A binder for this site on the dodecin domain-containing protein of Echinostoma caproni has to cover a helical surface where aromatic and aliphatic side chains lie beside glutamates. The first two kinds shed water readily, while acids are costly to bury without a partner.

Target sequence: MSSVPGCRIQWDVTVEGIKSRTDVLIDKARSVYDSIAALTNPSWDEVARKLALFEADYGTERNAIDFTQHVSPDKELRQASCNAARKFSDVEVELE

Starting nanobody: QVQLVETGGGLVQAGGSLRLSCAASGNIGRIRIMGWFRQAPGKQRELVAAIVFGRVEAYADSVKGRFTISRDNTKGSVYLQMNSLKPEDTAVYYCAAQSRGLFSLEFDYWGRGTQVTVSS

Predicted complex (target, then binder):
Amino acid sequence: MSSVPGCRIQWDVTVEGIKSRTDVLIDKARSVYDSIAALTNPSWDEVARKLALFEADYGTERNAIDFTQHVSPDKELRQASCNAARKFSDVEVELE
Amino acid sequence: QVQLVETGGGLVQAGGSLRLSCAASGNIGRIRIMGWFRQAPGKQRELVAAIVFGRVEAYADSVKGRFTISRDNTKGSVYLQMNSLKPEDTAVYYCAAQSRGLFSLEFDYWGRGTQVTVSS
């Protein structure tokens, strides 16, 4: 389902916005990873809580950023979203 | 497609020890969390121990200090050393793995389980 140009759907999404949201999300992911890795003899409840609090934010935001590559009629926005997806994959491998 | 196979269960006297092993095979490169769950008759399945991000050991409070989870980095096998066993540790123990997303708590692969019985 492609959109028609005009006053509409994509007007508040920019290449710079996608890059910024991606960097912010990656920074948050690294911070959560570091906070878990720094725990000394943690209980599972403690680790699980940290994961759960972030999982909703990460999943929702990453999906929103990724979605643009599949649906935007704007080629530069699709490329920015595709680049972001690559960055997410790289970070996920790094944090293994 | 990951397969998990538990070994090492059995009957042991209270105060004794057992070591459970979990062999993982298949496409294991995306596993973020591996762990052990247990289910006693009439009770809900509960997490016993997990290795998070391949390095952070986390335990249920009920087993902390008595159980140790470890990993063979070469083979990707995961172990549960159970010391000072009590009758209340009697349960079916399951190996489980999470491979969905970096921070998901959904364990999507499970072994068949191995029975641990602790007699008084």

Numbering runs sequentially along each chain, without an antibody scheme. Structures and effects on binding alike are a prediction model's presumably sensible estimates, and none is measured.

For the Phe53Lys variant, predicted binding to the target deteriorates. In the starting design, this CDR2 phenylalanine rests against target Tyr33 and Ile36. Lysine keeps Tyr33 and reaches target Leu95 and Glu96, hydrogen bonding to the Leu95 backbone, but lets go of Ile36. The new bond may not repay the lost nonpolar packing.

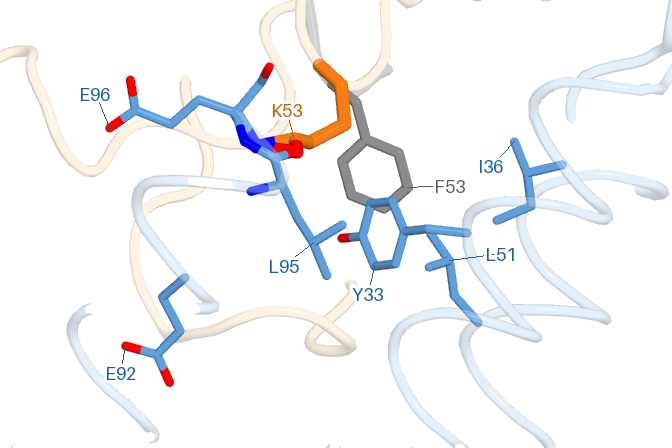
Phe53Lys, with the old side chain gray, the new one orange, and target residues including Tyr33, Ile36 and Leu95 blue. These views use one predicted model apiece and draw its polar contacts as dashes; a bond that most other predictions lack is treated as absent in the text.

Phe53Asn with Leu102Ile is predicted to impair binding severely. Beforehand, Phe53 covers target Tyr33 and Ile36, while Leu102 in CDR3 meets target Glu92 and Leu95. The variant cannot be placed reliably on the target, and neither replacement can be blamed alone.

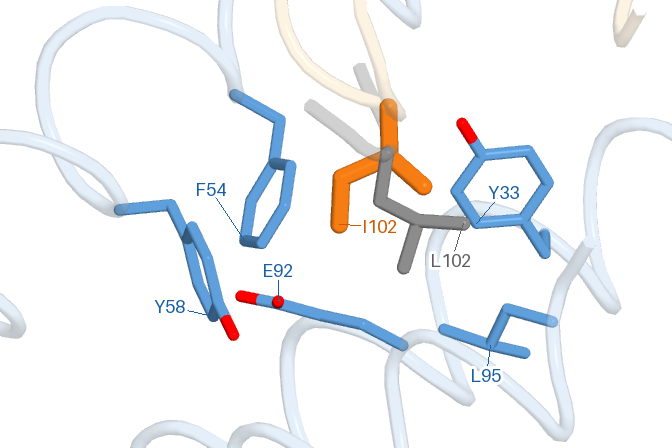
Leu102Ile with target Tyr33, Tyr58, Glu92 and Leu95.

In the Arg32Ala variant, modelled binding is about as strong as in the running best. Shortening this CDR1 side chain removes its contact with target Glu96, but binder Arg30 takes that contact over, which may explain the tolerance.

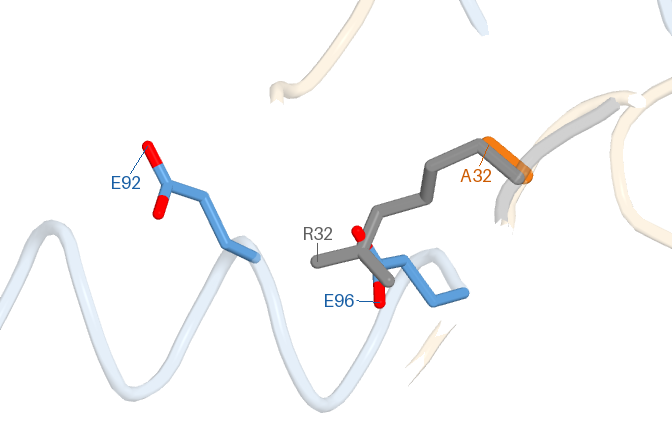
Arg32Ala with target Glu92 and Glu96.

Leu105Glu seems to hurt predicted binding badly. This CDR3 leucine sits among target Trp44, Ala48, Leu51 and Ala52, and with glutamate no dependable arrangement emerges. Burying a carboxylate among such nonpolar neighbors is probably too costly.

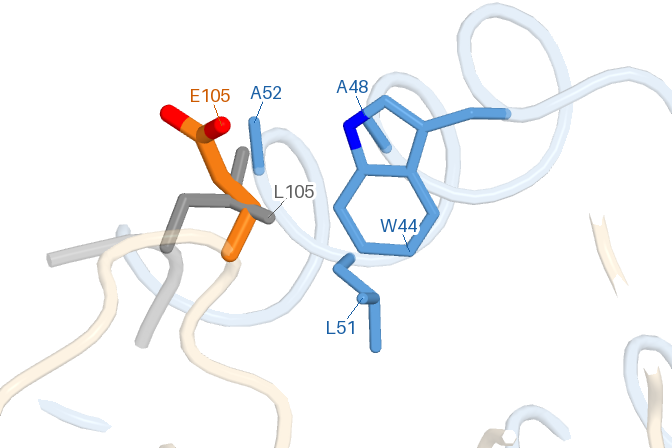
Leu105Glu with target Trp44, Ala48, Leu51 and Ala52.

For Arg32Tyr, the computed verdict is favorable, and the variant becomes the running best. Arginine leans on target Glu96, whereas tyrosine only grazes target Glu92. Elsewhere, binder Val56 gains target Pro42 and binder Leu102 gains target Tyr33, while binder Phe107 leaves target Trp44. The ring's own contact explains little, so the benefit may be indirect.

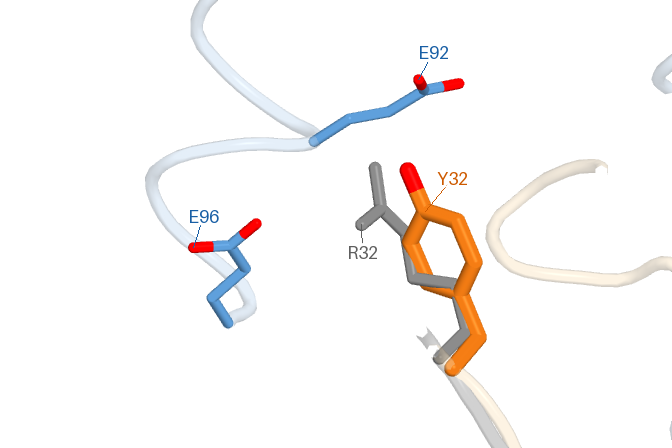
Arg32Tyr with target Glu92 and Glu96.

For the variant combining Arg30Lys and Tyr59Val, predicted binding persists essentially unchanged. In CDR1, lysine keeps arginine's contact with target Glu96 and adds a salt bridge. In CDR2, valine preserves the main-chain hydrogen bond to target Trp44, which does not directly involve the side chain. The pair is not carried forward.

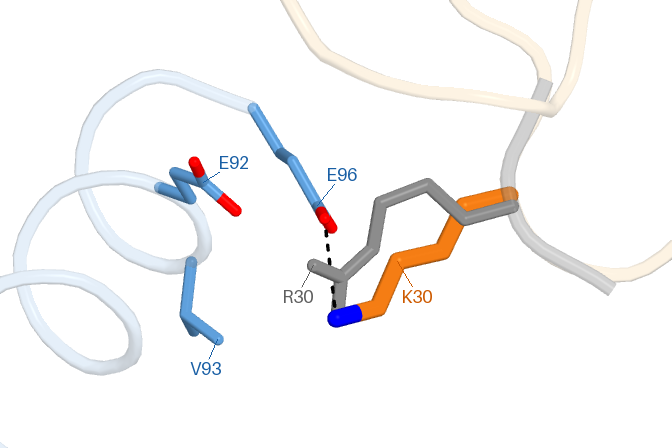
Arg30Lys with target Glu92, Val93 and Glu96.

Glu57Pro is expected to make little difference to binding. Both residues at this CDR2 position merely brush target Pro42, suggesting that the side chain contributes little. Glutamate stays.

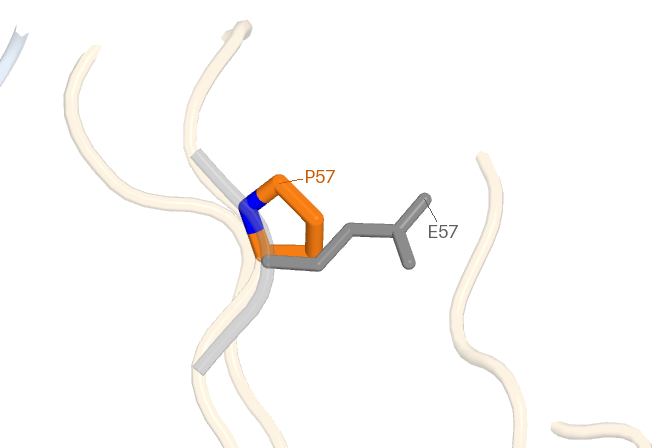
Glu57Pro, with no target residue near enough to be drawn.

In the Leu105Ile variant, computed binding roughly matches that of the running best. Isoleucine keeps target Trp44, Ala48 and Leu51 but loses Ala52. A differently branched hydrocarbon apparently serves this patch about as well, and leucine is retained.

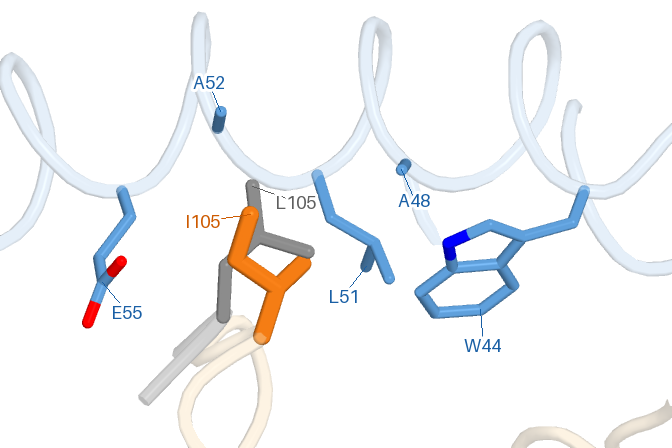
Leu105Ile with target Trp44, Ala48, Leu51 and Ala52.

Ala58Gly seems to hurt modelled binding. This CDR2 alanine lies against target Trp44, whereas glycine only skims target Pro42, Ser43 and Trp44. Removing the methyl group probably loosens the fit against the indole ring, and may also make the backbone more flexible.

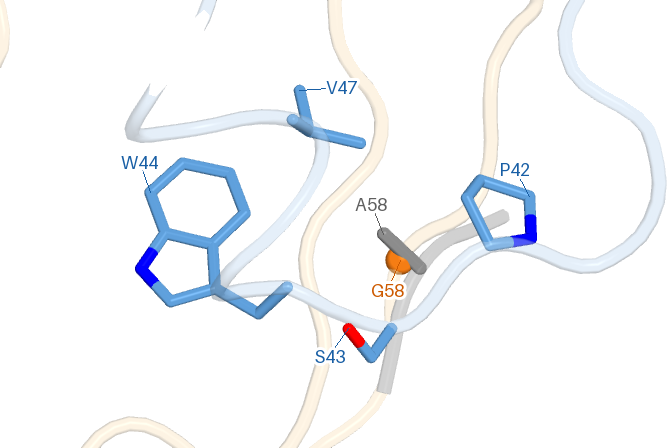
Ala58Gly with target Pro42, Ser43, Trp44 and Val47.

For Ile33Val, the predicted verdict is unfavorable. The CDR1 isoleucine lightly touches target Trp44 and Leu51, and valine actually settles more firmly against Trp44. Binder Tyr32 also gains contacts, but binder Val56 and Lys64 lose their packing against target Pro42 and Asn41, respectively. These mixed changes do not clearly explain the decline.

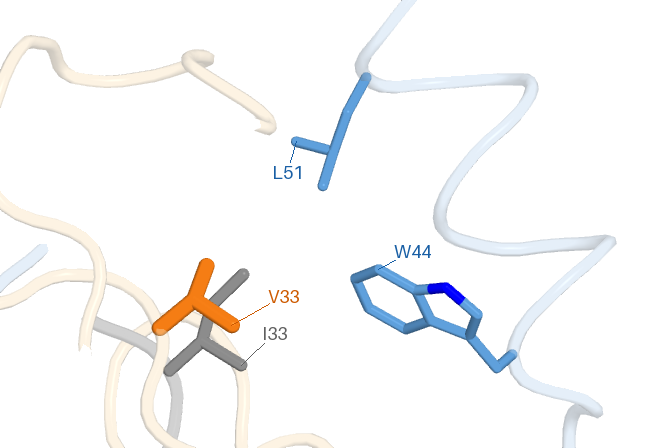
Ile33Val with target Trp44 and Leu51.

For the Leu102Pro variant, predicted binding improves, making it the running best. Leucine contacts target Tyr33 and Leu95, while proline meets target Tyr58, Glu92 and Leu95. Binder Tyr32 now hydrogen bonds to the backbone of target Glu92, and binder Arg30 reaches target Val93. Proline restricts the backbone and may hold CDR3 in a shape that suits these helices.

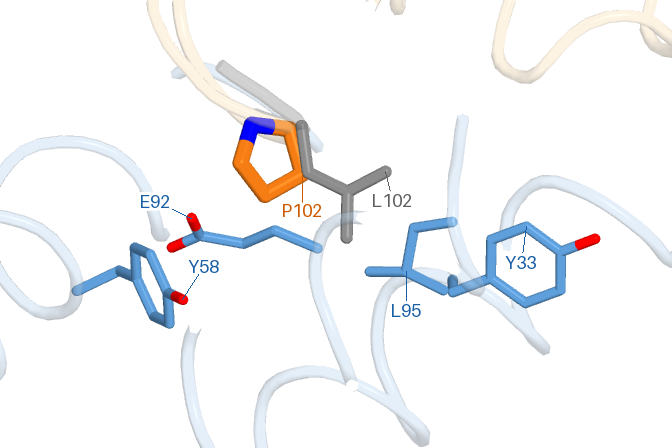
Leu102Pro with target Tyr33, Tyr58, Glu92 and Leu95.

Leu105Val makes no appreciable difference to computed binding. The smaller valine keeps target Ala48 and Leu51 but gives up Trp44 and Ala52. Binder Ile33 and Phe107 pick up contact with that tryptophan, perhaps compensating. Leucine again stays.

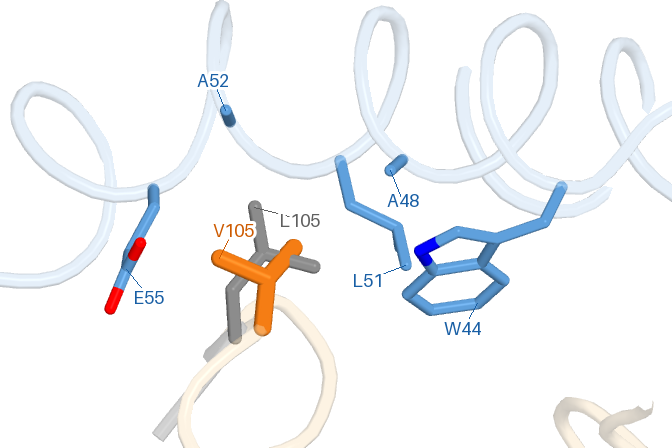
Leu105Val with target Trp44, Ala48, Leu51 and Ala52.

In the variant with Gly29Ser and Phe53Ser, modelled binding is stronger than in the running best, and both replacements are kept. In CDR1, Ser29 just reaches target Glu96, where glycine has no stable contact. Ser53 gives up phenylalanine's packing against target Ile36 and Leu95, keeps target Tyr33, and hydrogen bonds to the backbone of target Leu95 and Glu96. The backbone of binder Pro102 also gains a hydrogen bond to target Tyr33. A small hydroxyl side chain may fit here better than the long, charged lysine, though neither serine is tested alone.

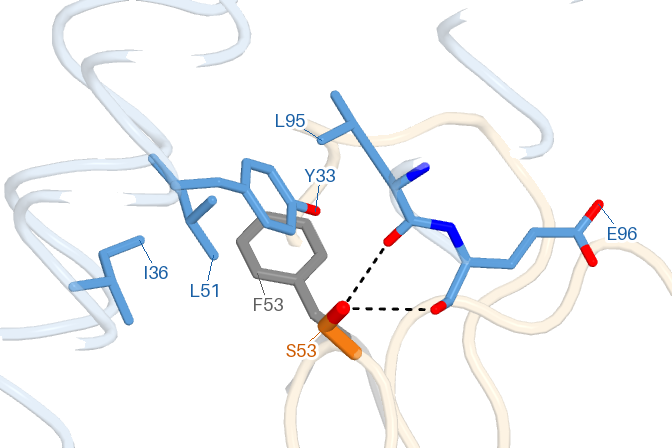
Phe53Ser with target Tyr33, Ile36, Leu95 and Glu96.

Glu57Arg seems neutral for predicted binding and is not kept. Arginine, like glutamate, makes only glancing contact with target Pro42. Tolerance of a reversed charge fits a position at the rim of the interface.

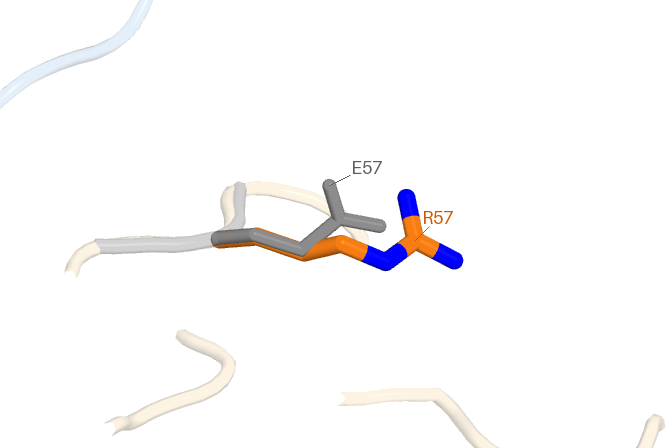
Glu57Arg, with no target residue within drawing distance.

For Tyr59Ile, the computed verdict is strongly unfavorable. Tyrosine pairs its backbone with that of target Trp44, while the variant yields no trustworthy complex. Valine, also branched at the beta carbon, is tolerated in an earlier background alongside Arg30Lys, so neither branching nor loss of the ring is a sufficient explanation. The contacts leave the cause open.

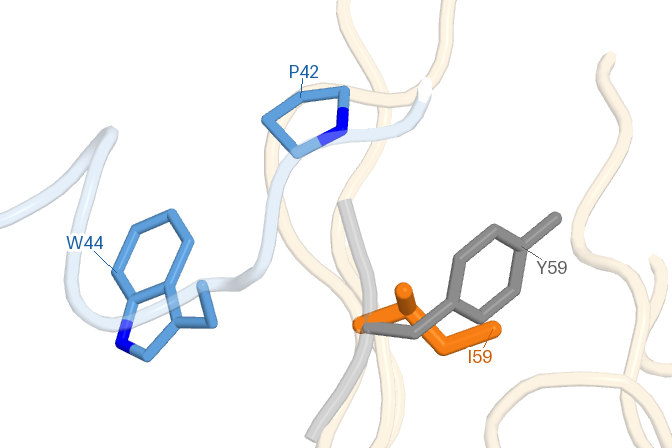
Tyr59Ile laid onto the earlier design's pose, with target Pro42 and Trp44.

For the variant pairing Arg30Lys with Tyr32Leu, predicted binding deteriorates sharply. Position 30 loses its backbone hydrogen bond to target Glu96. Leucine keeps target Leu95 and Glu96 but lacks tyrosine's packing and hydrogen bond at target Glu92, and binder Ser53 and Pro102 lose contacts too. The earlier neutral variant containing Arg30Lys casts suspicion on Tyr32Leu, but the background differs and the effects are not separated.

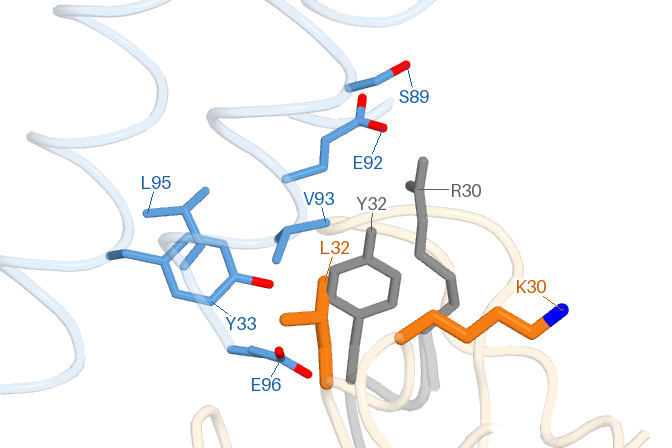
Tyr32Leu and Arg30Lys with target Glu92, Val93, Leu95 and Glu96.

The best design overall carries Gly29Ser, Arg32Tyr, Phe53Ser and Leu102Pro, and is predicted to bind far better than the starting nanobody.

Final sequence: QVQLVETGGGLVQAGGSLRLSCAASGNISRIYIMGWFRQAPGKQRELVAAIVSGRVEAYADSVKGRFTISRDNTKGSVYLQMNSLKPEDTAVYYCAAQSRGPFSLEFDYWGRGTQVTVSS

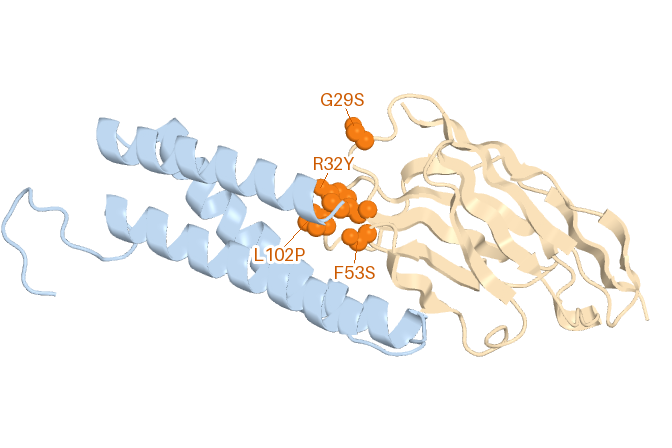
The whole final complex, with the target pale blue, the binder pale orange, and side chains that differ from the start as orange spheres.

The predictions favor a nonpolar core edged with hydrogen bonds to the target's backbone. Binder Ile33, Leu47, Ala50, Ala58 and Leu105 surround target Trp44, with isoleucine preferred to valine at 33 and alanine to glycine at 58. Binder position 105 accepts leucine, isoleucine or valine. Binder Phe103, which is never varied, lies across a broad patch including target Tyr33, Leu51 and Phe54.

Near target Glu92 to Glu96, the favored binder has tyrosine at 32, proline at 102, and serine at 53 together with serine at 29. Binder position 57 is permissive, while Tyr59, whose backbone pairs with target Trp44, is safest left alone. The predictions argue against glutamate at 105, lysine at 53 and isoleucine at 59, and against combining Phe53Asn with Leu102Ile or Arg30Lys with Tyr32Leu.